# Reshaping a nanobody against a bacterial HEAT repeat protein

The starting design was a 126-residue nanobody resting against a bacterial HEAT repeat domain-containing protein, mostly by way of its CDR2 loop.

Target sequence: MVKVDIYRSVLRELEDWDQYLLDESCLPGPRANLELIKAVAEEGTEERFMNYLSLDSAIAPFGSAAEFLPICGVVGLGSLIAQGRVELLELLRSFSSDIRWRIREGVAIALQRIGESNIHVLLNEMAEWSEGSLLEKRSVVAALCEPKLLNHQKHINVVLQVLDKITFNIISEQNRKSNDFKILRKSLGYGWSVVVAADPEDGKKYMEKWLAHDDKDIRWIMKENLRKKRLEKMDLDWTRRWKAELGVN

Starting nanobody: QVQLQESGGGLVMTGGSLRLSCAVSGRTSNLAAMAWFRQAPGKEREFVSGMYLAVGKTYSADSVKDRFTISRDKTKNTVYLQMNSLKPEDTAVYYCAAAPYIPGGGRLDESTFTYWGQGTQVTVSS

Folding the sequences together gives this model.
Amino acid sequence: MVKVDIYRSVLRELEDWDQYLLDESCLPGPRANLELIKAVAEEGTEERFMNYLSLDSAIAPFGSAAEFLPICGVVGLGSLIAQGRVELLELLRSFSSDIRWRIREGVAIALQRIGESNIHVLLNEMAEWSEGSLLEKRSVVAALCEPKLLNHQKHINVVLQVLDKITFNIISEQNRKSNDFKILRKSLGYGWSVVVAADPEDGKKYMEKWLAHDDKDIRWIMKENLRKKRLEKMDLDWTRRWKAELGVN
Amino acid sequence: QVQLQESGGGLVMTGGSLRLSCAVSGRTSNLAAMAWFRQAPGKEREFVSGMYLAVGKTYSADSVKDRFTISRDKTKNTVYLQMNSLKPEDTAVYYCAAAPYIPGGGRLDESTFTYWGQGTQVTVSS
């Protein structure tokens, strides 16, 4: 919070943002400068965001400081959409399949910003993305399985239904060796724990169906969720019982 | 709003070098890309070398990529084209171009560029 405000003040005084953003990106490195990304999303123009989005993987490759600019562009789209520019949702969706994983993380951040402003817009759009590609489904899980969005039971119930459908679709997936499948499966490996912790009564009922399922990828997903400390904090006895049932240490 | 002035052209022997300069004035803070193009007599204007200003990434046409280098001096608001190992077929009018915006797809083709200099003649003699 305070750090974001400091960055916003710096950006307001700068004429040339690009070098500053590259220098302060924290890239290459394990973690991009999320506070600076937020400041850019608050202070930037549509023109700036669109220019950053034009920087594809040949121009701003994975792991370089240059990658920071298209990340800012994607999260900036989220700010425009949150302000009412809902026609930009289709452009944002196109980045859910970007080859650079940090751009795909930017899409999740953008979606969460939209949901903070108007959860209805987010939930309606995520219903459509949940019918899409594996990476679009992954974006749905990453966006919706966020504690700060899970404040109302009626919204949590919609999220449970979406997770249930995406999890069901795992059973019929034709190519489970693809990287896209593994990326989606990894997101489901934590996503249930977040939503169930937000509504234990309904969440447990949904999750127990899958906990009892014998599909190998469903079992992997459920074992990963059971290892999350948030489920133990939610209900220690329930979590330990299911760990024992599935053979999780 | 943006004005471009090329300089540094002239006559040079095959195998020689020249450095072209493009002084940029006006509202330079809004530029997304800059490039050099050239037009030989009777031919279409063609891309030579360009730069995405935000990241400094450069691209050059295959015919020149080992011999020509685009660079920028932000403090002087000047873009350069260093031309080495010049050949008679490099003879052309060279244009500096600038774009305030890069359309979707990120291409640096002729239609991307809004602002153009008047050009500078380069003649490579055998």

Residues are numbered sequentially along each chain, with no antibody numbering scheme. All structures and binding outcomes here came from computer prediction, and none was measured.

In CDR2, Tyr52 and Lys57 leaned on the target's Ile59, Ala54 on its Asp18, and Val55 on its Ala66. Framework residue Lys74 formed a salt bridge with target Asp16. From CDR3, Ile102 lay against target Ser54 and made a backbone hydrogen bond to target Asn51. In each round, a script made substitutions in the current lead, the best design up to that point.

## Round 1: Leu31→Pro + Pro103→Arg + Thr112→Gly

Predicted binding was weaker, and the starting design stayed ahead. The nanobody's Leu31 in CDR1 and Thr112 in CDR3 had made no lasting contact, while Pro103 in CDR3 only grazed target Ser54. The variant could not be placed reliably on the target, and so few original contacts offer little explanation.

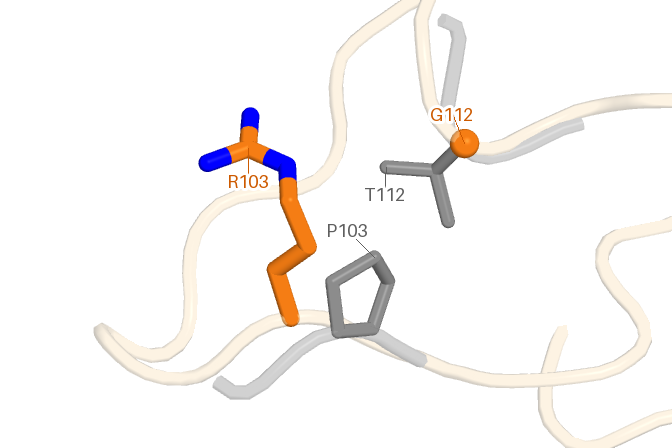
Pro103→Arg and Thr112→Gly overlaid on the earlier pose, with old side chains gray, new ones orange, and no target residue (blue in these close-ups) near enough to draw. In every panel, a dashed line is a polar contact in that particular model; the discussion ignores those that don't recur across predictions.

## Round 2: Asn30→Ser + Lys57→His + Pro103→Arg

This trio gave stronger predicted binding and became the current lead. In CDR2, His57 rested on target Ile59 as the lysine had, and the unchanged Tyr52 picked up target Leu55. Neither Ser30 in CDR1 nor Arg103 in CDR3 held a steady contact. A histidine ring may suit the nonpolar isoleucine better than a flexible, charged lysine does, but the three substitutions cannot be credited separately.

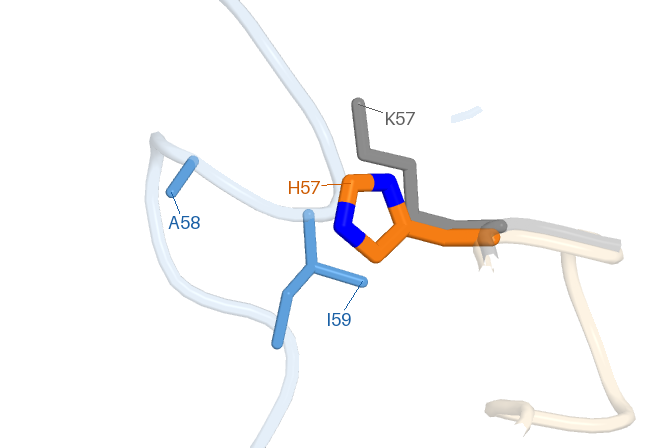
Lys57→His beside target Ala58 and Ile59.

## Round 3: Gly105→Arg + Glu110→Pro

Binding was again predicted to be stronger, and both CDR3 substitutions were carried forward. Gly105 had brushed target Asp56 and Glu110 had no stable contact; neither replacement engaged the target. Instead the pose shifted, perhaps because losing a glycine and gaining a proline changed the loop's preferred shape.

The nanobody's Pro100 and Ile102 gave up backbone hydrogen bonds to target Asn51, and Leu31 gained one. Ser30 settled against target Glu47, and Tyr52 gained packing on target Ser54 while Ile102 traded its packing there for a backbone hydrogen bond. In this pose Arg103 was heavily involved: it formed a salt bridge with target Asp98, hydrogen-bonded to the backbone of target Leu53, and lay against that residue and the target's Ser54, Asp56 and Phe95.

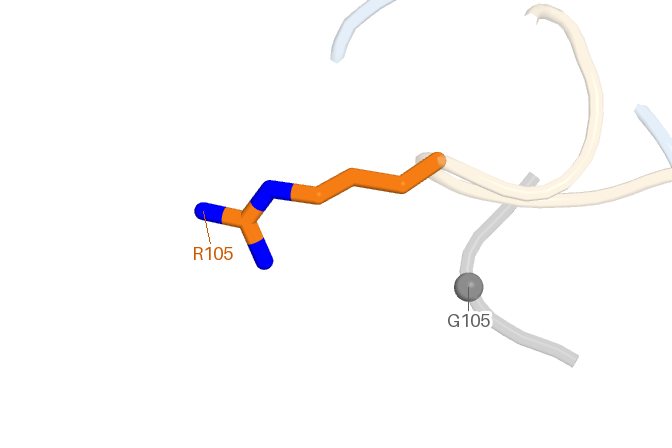
Gly105→Arg, with the old nanobody overlaid on the new pose and no target residue within drawing range.

## Round 4: Pro100→Leu + Arg103→Pro

These CDR3 changes made predicted binding much weaker. Leu100 gained a backbone hydrogen bond to target Asn51, which the proline had only skimmed, but Pro103 kept none of the arginine's contacts. The pose moved, costing Ser30 and Leu31 their holds and pulling Tyr101 off target Leu53. Proline has neither arginine's reach nor its charge, so that loss plausibly outweighed the new bond.

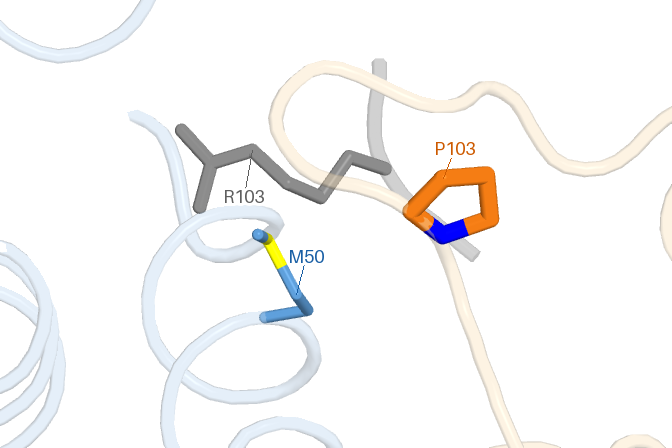
Arg103→Pro near target Met50, with the old nanobody overlaid on the new pose.

## Round 5: Ala54→Ile + Arg103→His

The result was far weaker predicted binding, with no dependable pose. Ala54 in CDR2 had sat against target Asp18, where a branched, greasy isoleucine might crowd the carboxylate. At CDR3 position 103, histidine is shorter than arginine and mostly neutral, making it an unlikely partner for target Asp98. Either could have been responsible.

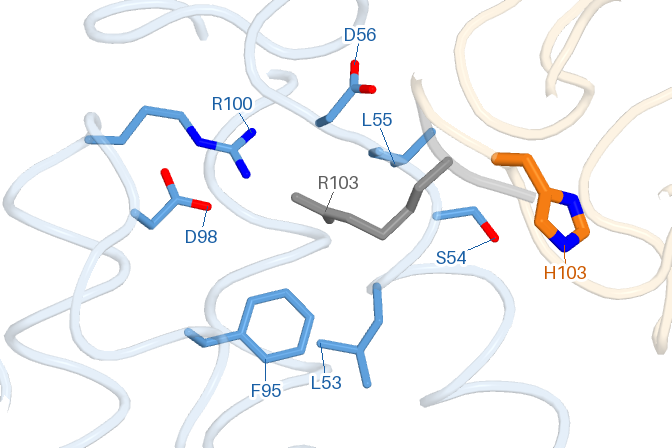
Arg103→His overlaid on the earlier pose, among target residues including Leu53, Phe95, Asp98 and Arg100.

## Round 6: Ser29→Gly + Tyr52→His

Predicted binding came out weaker, although the contacts did not show why. Gly29 in CDR1 grazed target Asn51 just as the serine had, and His52 in CDR2 kept the tyrosine's partners, target Ser54, Leu55 and Ile59. The smaller, more polar ring may have covered that largely nonpolar patch less well, or the glycine may have loosened CDR1.

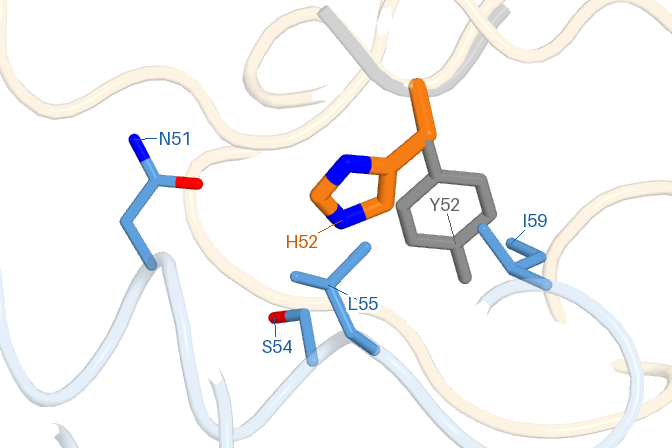
Tyr52→His with target Asn51, Ser54, Leu55 and Ile59.

## Round 7: Ser30→Leu + Ala32→Arg + Arg103→Gln

Here the prediction was for much weaker binding, and no convincing complex emerged. The small CDR1 residues Ser30 and Ala32 had fitted against target Glu47 and Asn51 respectively, so larger replacements may not have had room. Glutamine at CDR3 position 103 could still donate hydrogen bonds, but lacked the charge for a salt bridge with target Asp98.

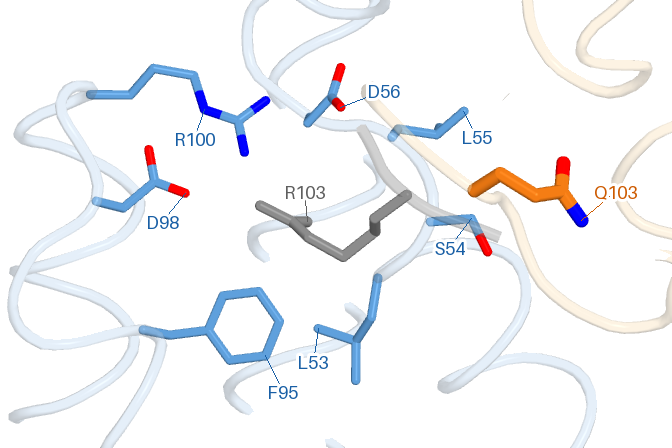
Arg103→Gln overlaid on the earlier pose, near target Leu53, Asp56, Phe95 and Asp98.

## Round 8: Leu31→Met + Ile102→His + Arg107→Gln

Predicted binding was far weaker for this variant, whose placement was uncertain. Leu31 in CDR1 and Ile102 in CDR3 had made backbone hydrogen bonds to target Asn51 and Ser54, which new side chains need not abolish. Arg107 in CDR3 had paired with target Asp56 while resting on target Ile59. Removing its charge is the most direct explanation, though it was not tested alone.

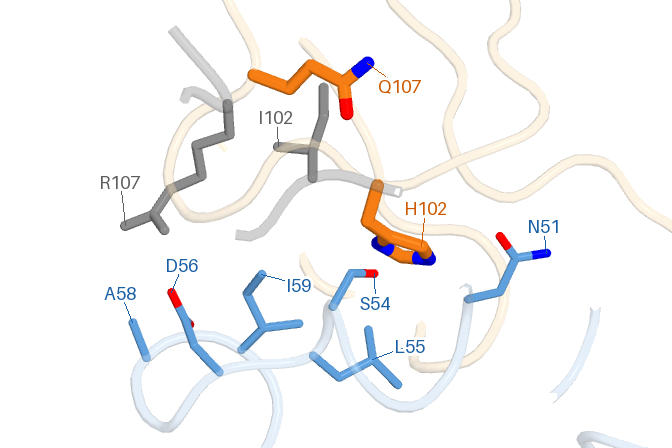
Ile102→His and Arg107→Gln around target Asn51, Ser54, Asp56 and Ile59.

## Round 9: Leu31→Pro + Thr112→Gly

With this pair, predicted binding grew stronger, and the variant took over as the current lead. Pro31 only brushed target Asn51, but neighboring Ser30 took up the backbone hydrogen bond that Leu31 had made, giving up its packing on target Glu47. Position 112 in CDR3 remained out of steady contact. Proline may have held CDR1 in a useful shape.

Both substitutions had been part of the setback in round 1. Arg103 was present both times, so the other changes accumulated since then, and the shifted pose, probably altered their effect.

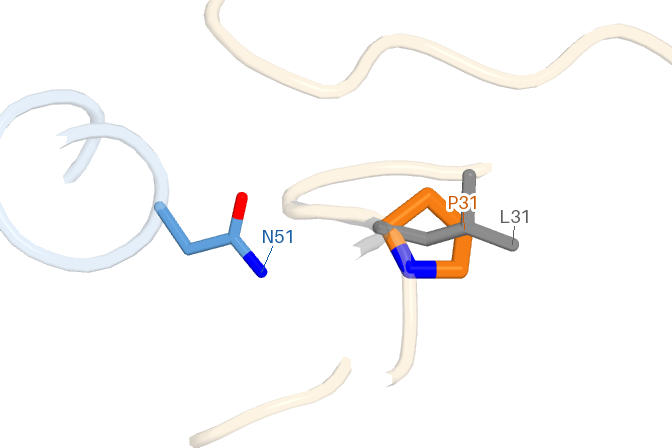
Leu31→Pro next to target Asn51.

## Round 10: Pro31→Met + Tyr52→Leu + Gly104→Ala

Much weaker predicted binding followed, along with a shift in pose. Leu52 in CDR2 kept target Ile59 but lost the tyrosine's contacts with target Ser54 and Leu55. Ala104 in CDR3 lost the glycine's backbone hydrogen bond to target Asp56, possibly because the loop needs a bend that glycine adopts more easily. Met31 made no lasting contact.

The nanobody's Ser30 also let go of target Asn51, and Tyr101 of target Leu53 and Ser54. New hydrogen bonds from its Pro100 and Arg107 evidently did not compensate.

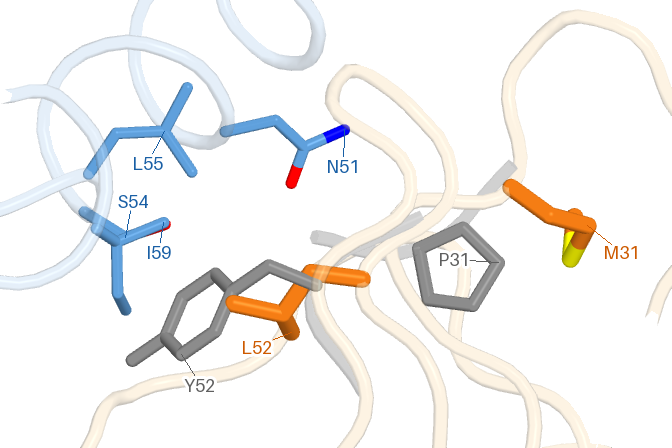
Tyr52→Leu and Pro31→Met with target Asn51, Ser54, Leu55 and Ile59.

## Round 11: Arg27→Lys + Ser29→His + Arg107→Asn

Binding was predicted to be far weaker, and the variant found no trustworthy pose. In CDR1, Arg27 had no regular partner, but Ser29 had been hydrogen-bonding to target Glu47, a fit that a bulkier histidine could disturb. Asn107 in CDR3 was neutral and probably too short to span target Asp56 and Ile59 as the arginine had.

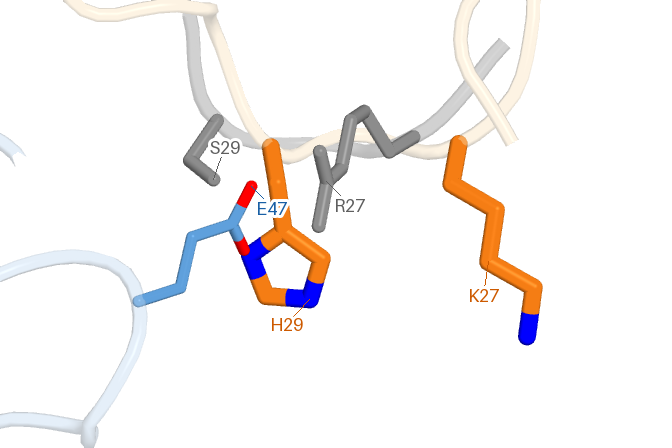
Ser29→His and Arg27→Lys overlaid on the earlier pose, with target Glu47.

## Round 12: Tyr101→Phe + Ile102→Leu

Although chemically conservative, these CDR3 substitutions left predicted binding much weaker. Tyr101 had nestled against target Met50, Leu53 and Ser54, whereas Phe101 merely grazed target Asn51. Leu102 lost the backbone hydrogen bond to target Ser54. As the pose changed, the nanobody's Ser30 lost its bond and Tyr52 slipped off target Ser54 and Leu55. The tyrosine's hydroxyl or the isoleucine's branching near the backbone may have helped position the loop.

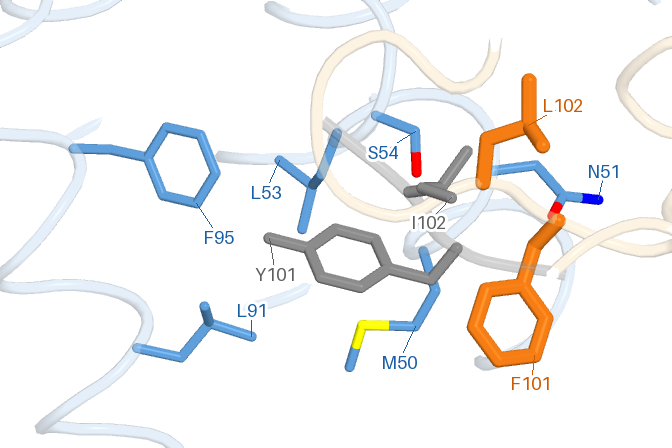
Tyr101→Phe and Ile102→Leu near target Met50, Asn51, Leu53, Ser54, Leu91 and Phe95.

## Round 13: Pro31→Leu + His57→Lys + Arg103→Pro

Restoring these three starting residues produced far weaker predicted binding and no reliable placement. Pro31 had lightly touched target Asn51, and His57 had rested on target Ile59. Leucine and lysine had each been workable in earlier leads, so the likeliest cost was losing Arg103's links to target Leu53, Phe95 and Asp98, on which the pose seemed to have come to depend.

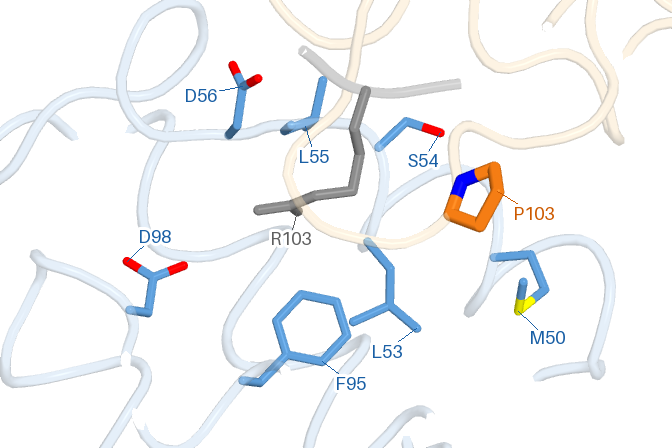
Arg103→Pro overlaid on the earlier pose, near target Met50, Leu53, Phe95 and Asp98.

## Round 14: His57→Glu + Arg103→Pro

Predicted binding again became much weaker, with the pose unresolved. Glu57 in CDR2 brought a negative charge to a position that had faced the nonpolar target Ile59, not far from target Asp56. In CDR3, Pro103 could supply neither the arginine's salt bridge nor its side-chain hydrogen bond. Both changes plausibly worked against this acidic stretch of the target.

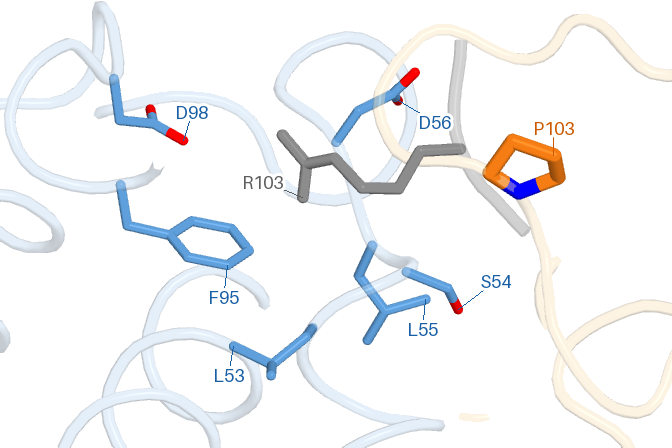
Arg103→Pro with target Leu53, Ser54, Leu55, Asp56, Phe95 and Asp98.

## Round 15: Arg27→Tyr + Ala54→Tyr

The two tyrosines led to far weaker predicted binding, and the nanobody could not be positioned with confidence. Arg27 in CDR1 had no steady contact to lose, whereas Ala54 in CDR2 had fitted against target Asp18. As with isoleucine in round 5, a larger side chain there may have been too much for the space.

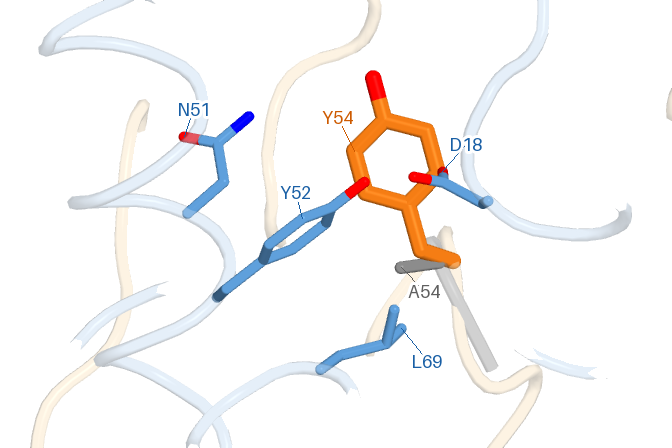
Ala54→Tyr overlaid on the earlier pose, with the target's Asp18, Asn51, Tyr52 and Leu69.

## What this target wants from a binder

The best design was the one from round 9, with far stronger predicted binding than the start and a confidently modelled interface. It carried Asn30→Ser + Leu31→Pro + Lys57→His + Pro103→Arg + Gly105→Arg + Glu110→Pro + Thr112→Gly.

Final nanobody: QVQLQESGGGLVMTGGSLRLSCAVSGRTSSPAAMAWFRQAPGKEREFVSGMYLAVGHTYSADSVKDRFTISRDKTKNTVYLQMNSLKPEDTAVYYCAAAPYIRGRGRLDPSGFTYWGQGTQVTVSS

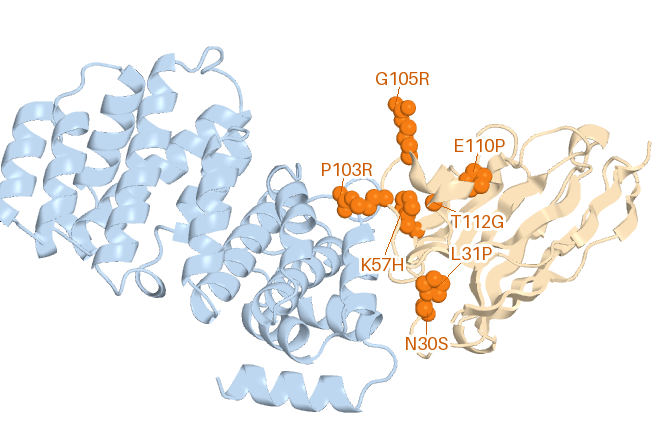
The final complex, with the target pale blue, the nanobody pale orange, and side chains that differ from the start as orange spheres.

The predictions favored long, positive side chains facing the target's aspartates: Arg103 to Asp98, Arg107 to Asp56, and Lys74 to Asp16. Arg103 was favored despite lying near the target's own Arg100. They also favored rings on the nonpolar patches, with the nanobody's Tyr101 on target Met50 and Leu53, Tyr52 on target Leu55 and Ile59, and His57 on target Ile59. Its Val55 added packing on target Leu55 and Ala66.

Small residues suited the close approaches: the nanobody's Ser29 at target Glu47, Ser30 and Ala32 at target Asn51, and Ala54 at target Asp18. Ile102 and Gly104 supplied backbone hydrogen bonds to target Ser54 and Asp56. Pro31, Arg105, Pro110 and Gly112 touched little or nothing and may have helped through loop shape.

Every round changed several residues, so the role of any one remains an inference. Taken together, the predictions argued against replacing Arg103 or Arg107, enlarging the nanobody's small contact residues, shrinking Tyr52, or assuming that conservative swaps at Tyr101 and Ile102 are harmless.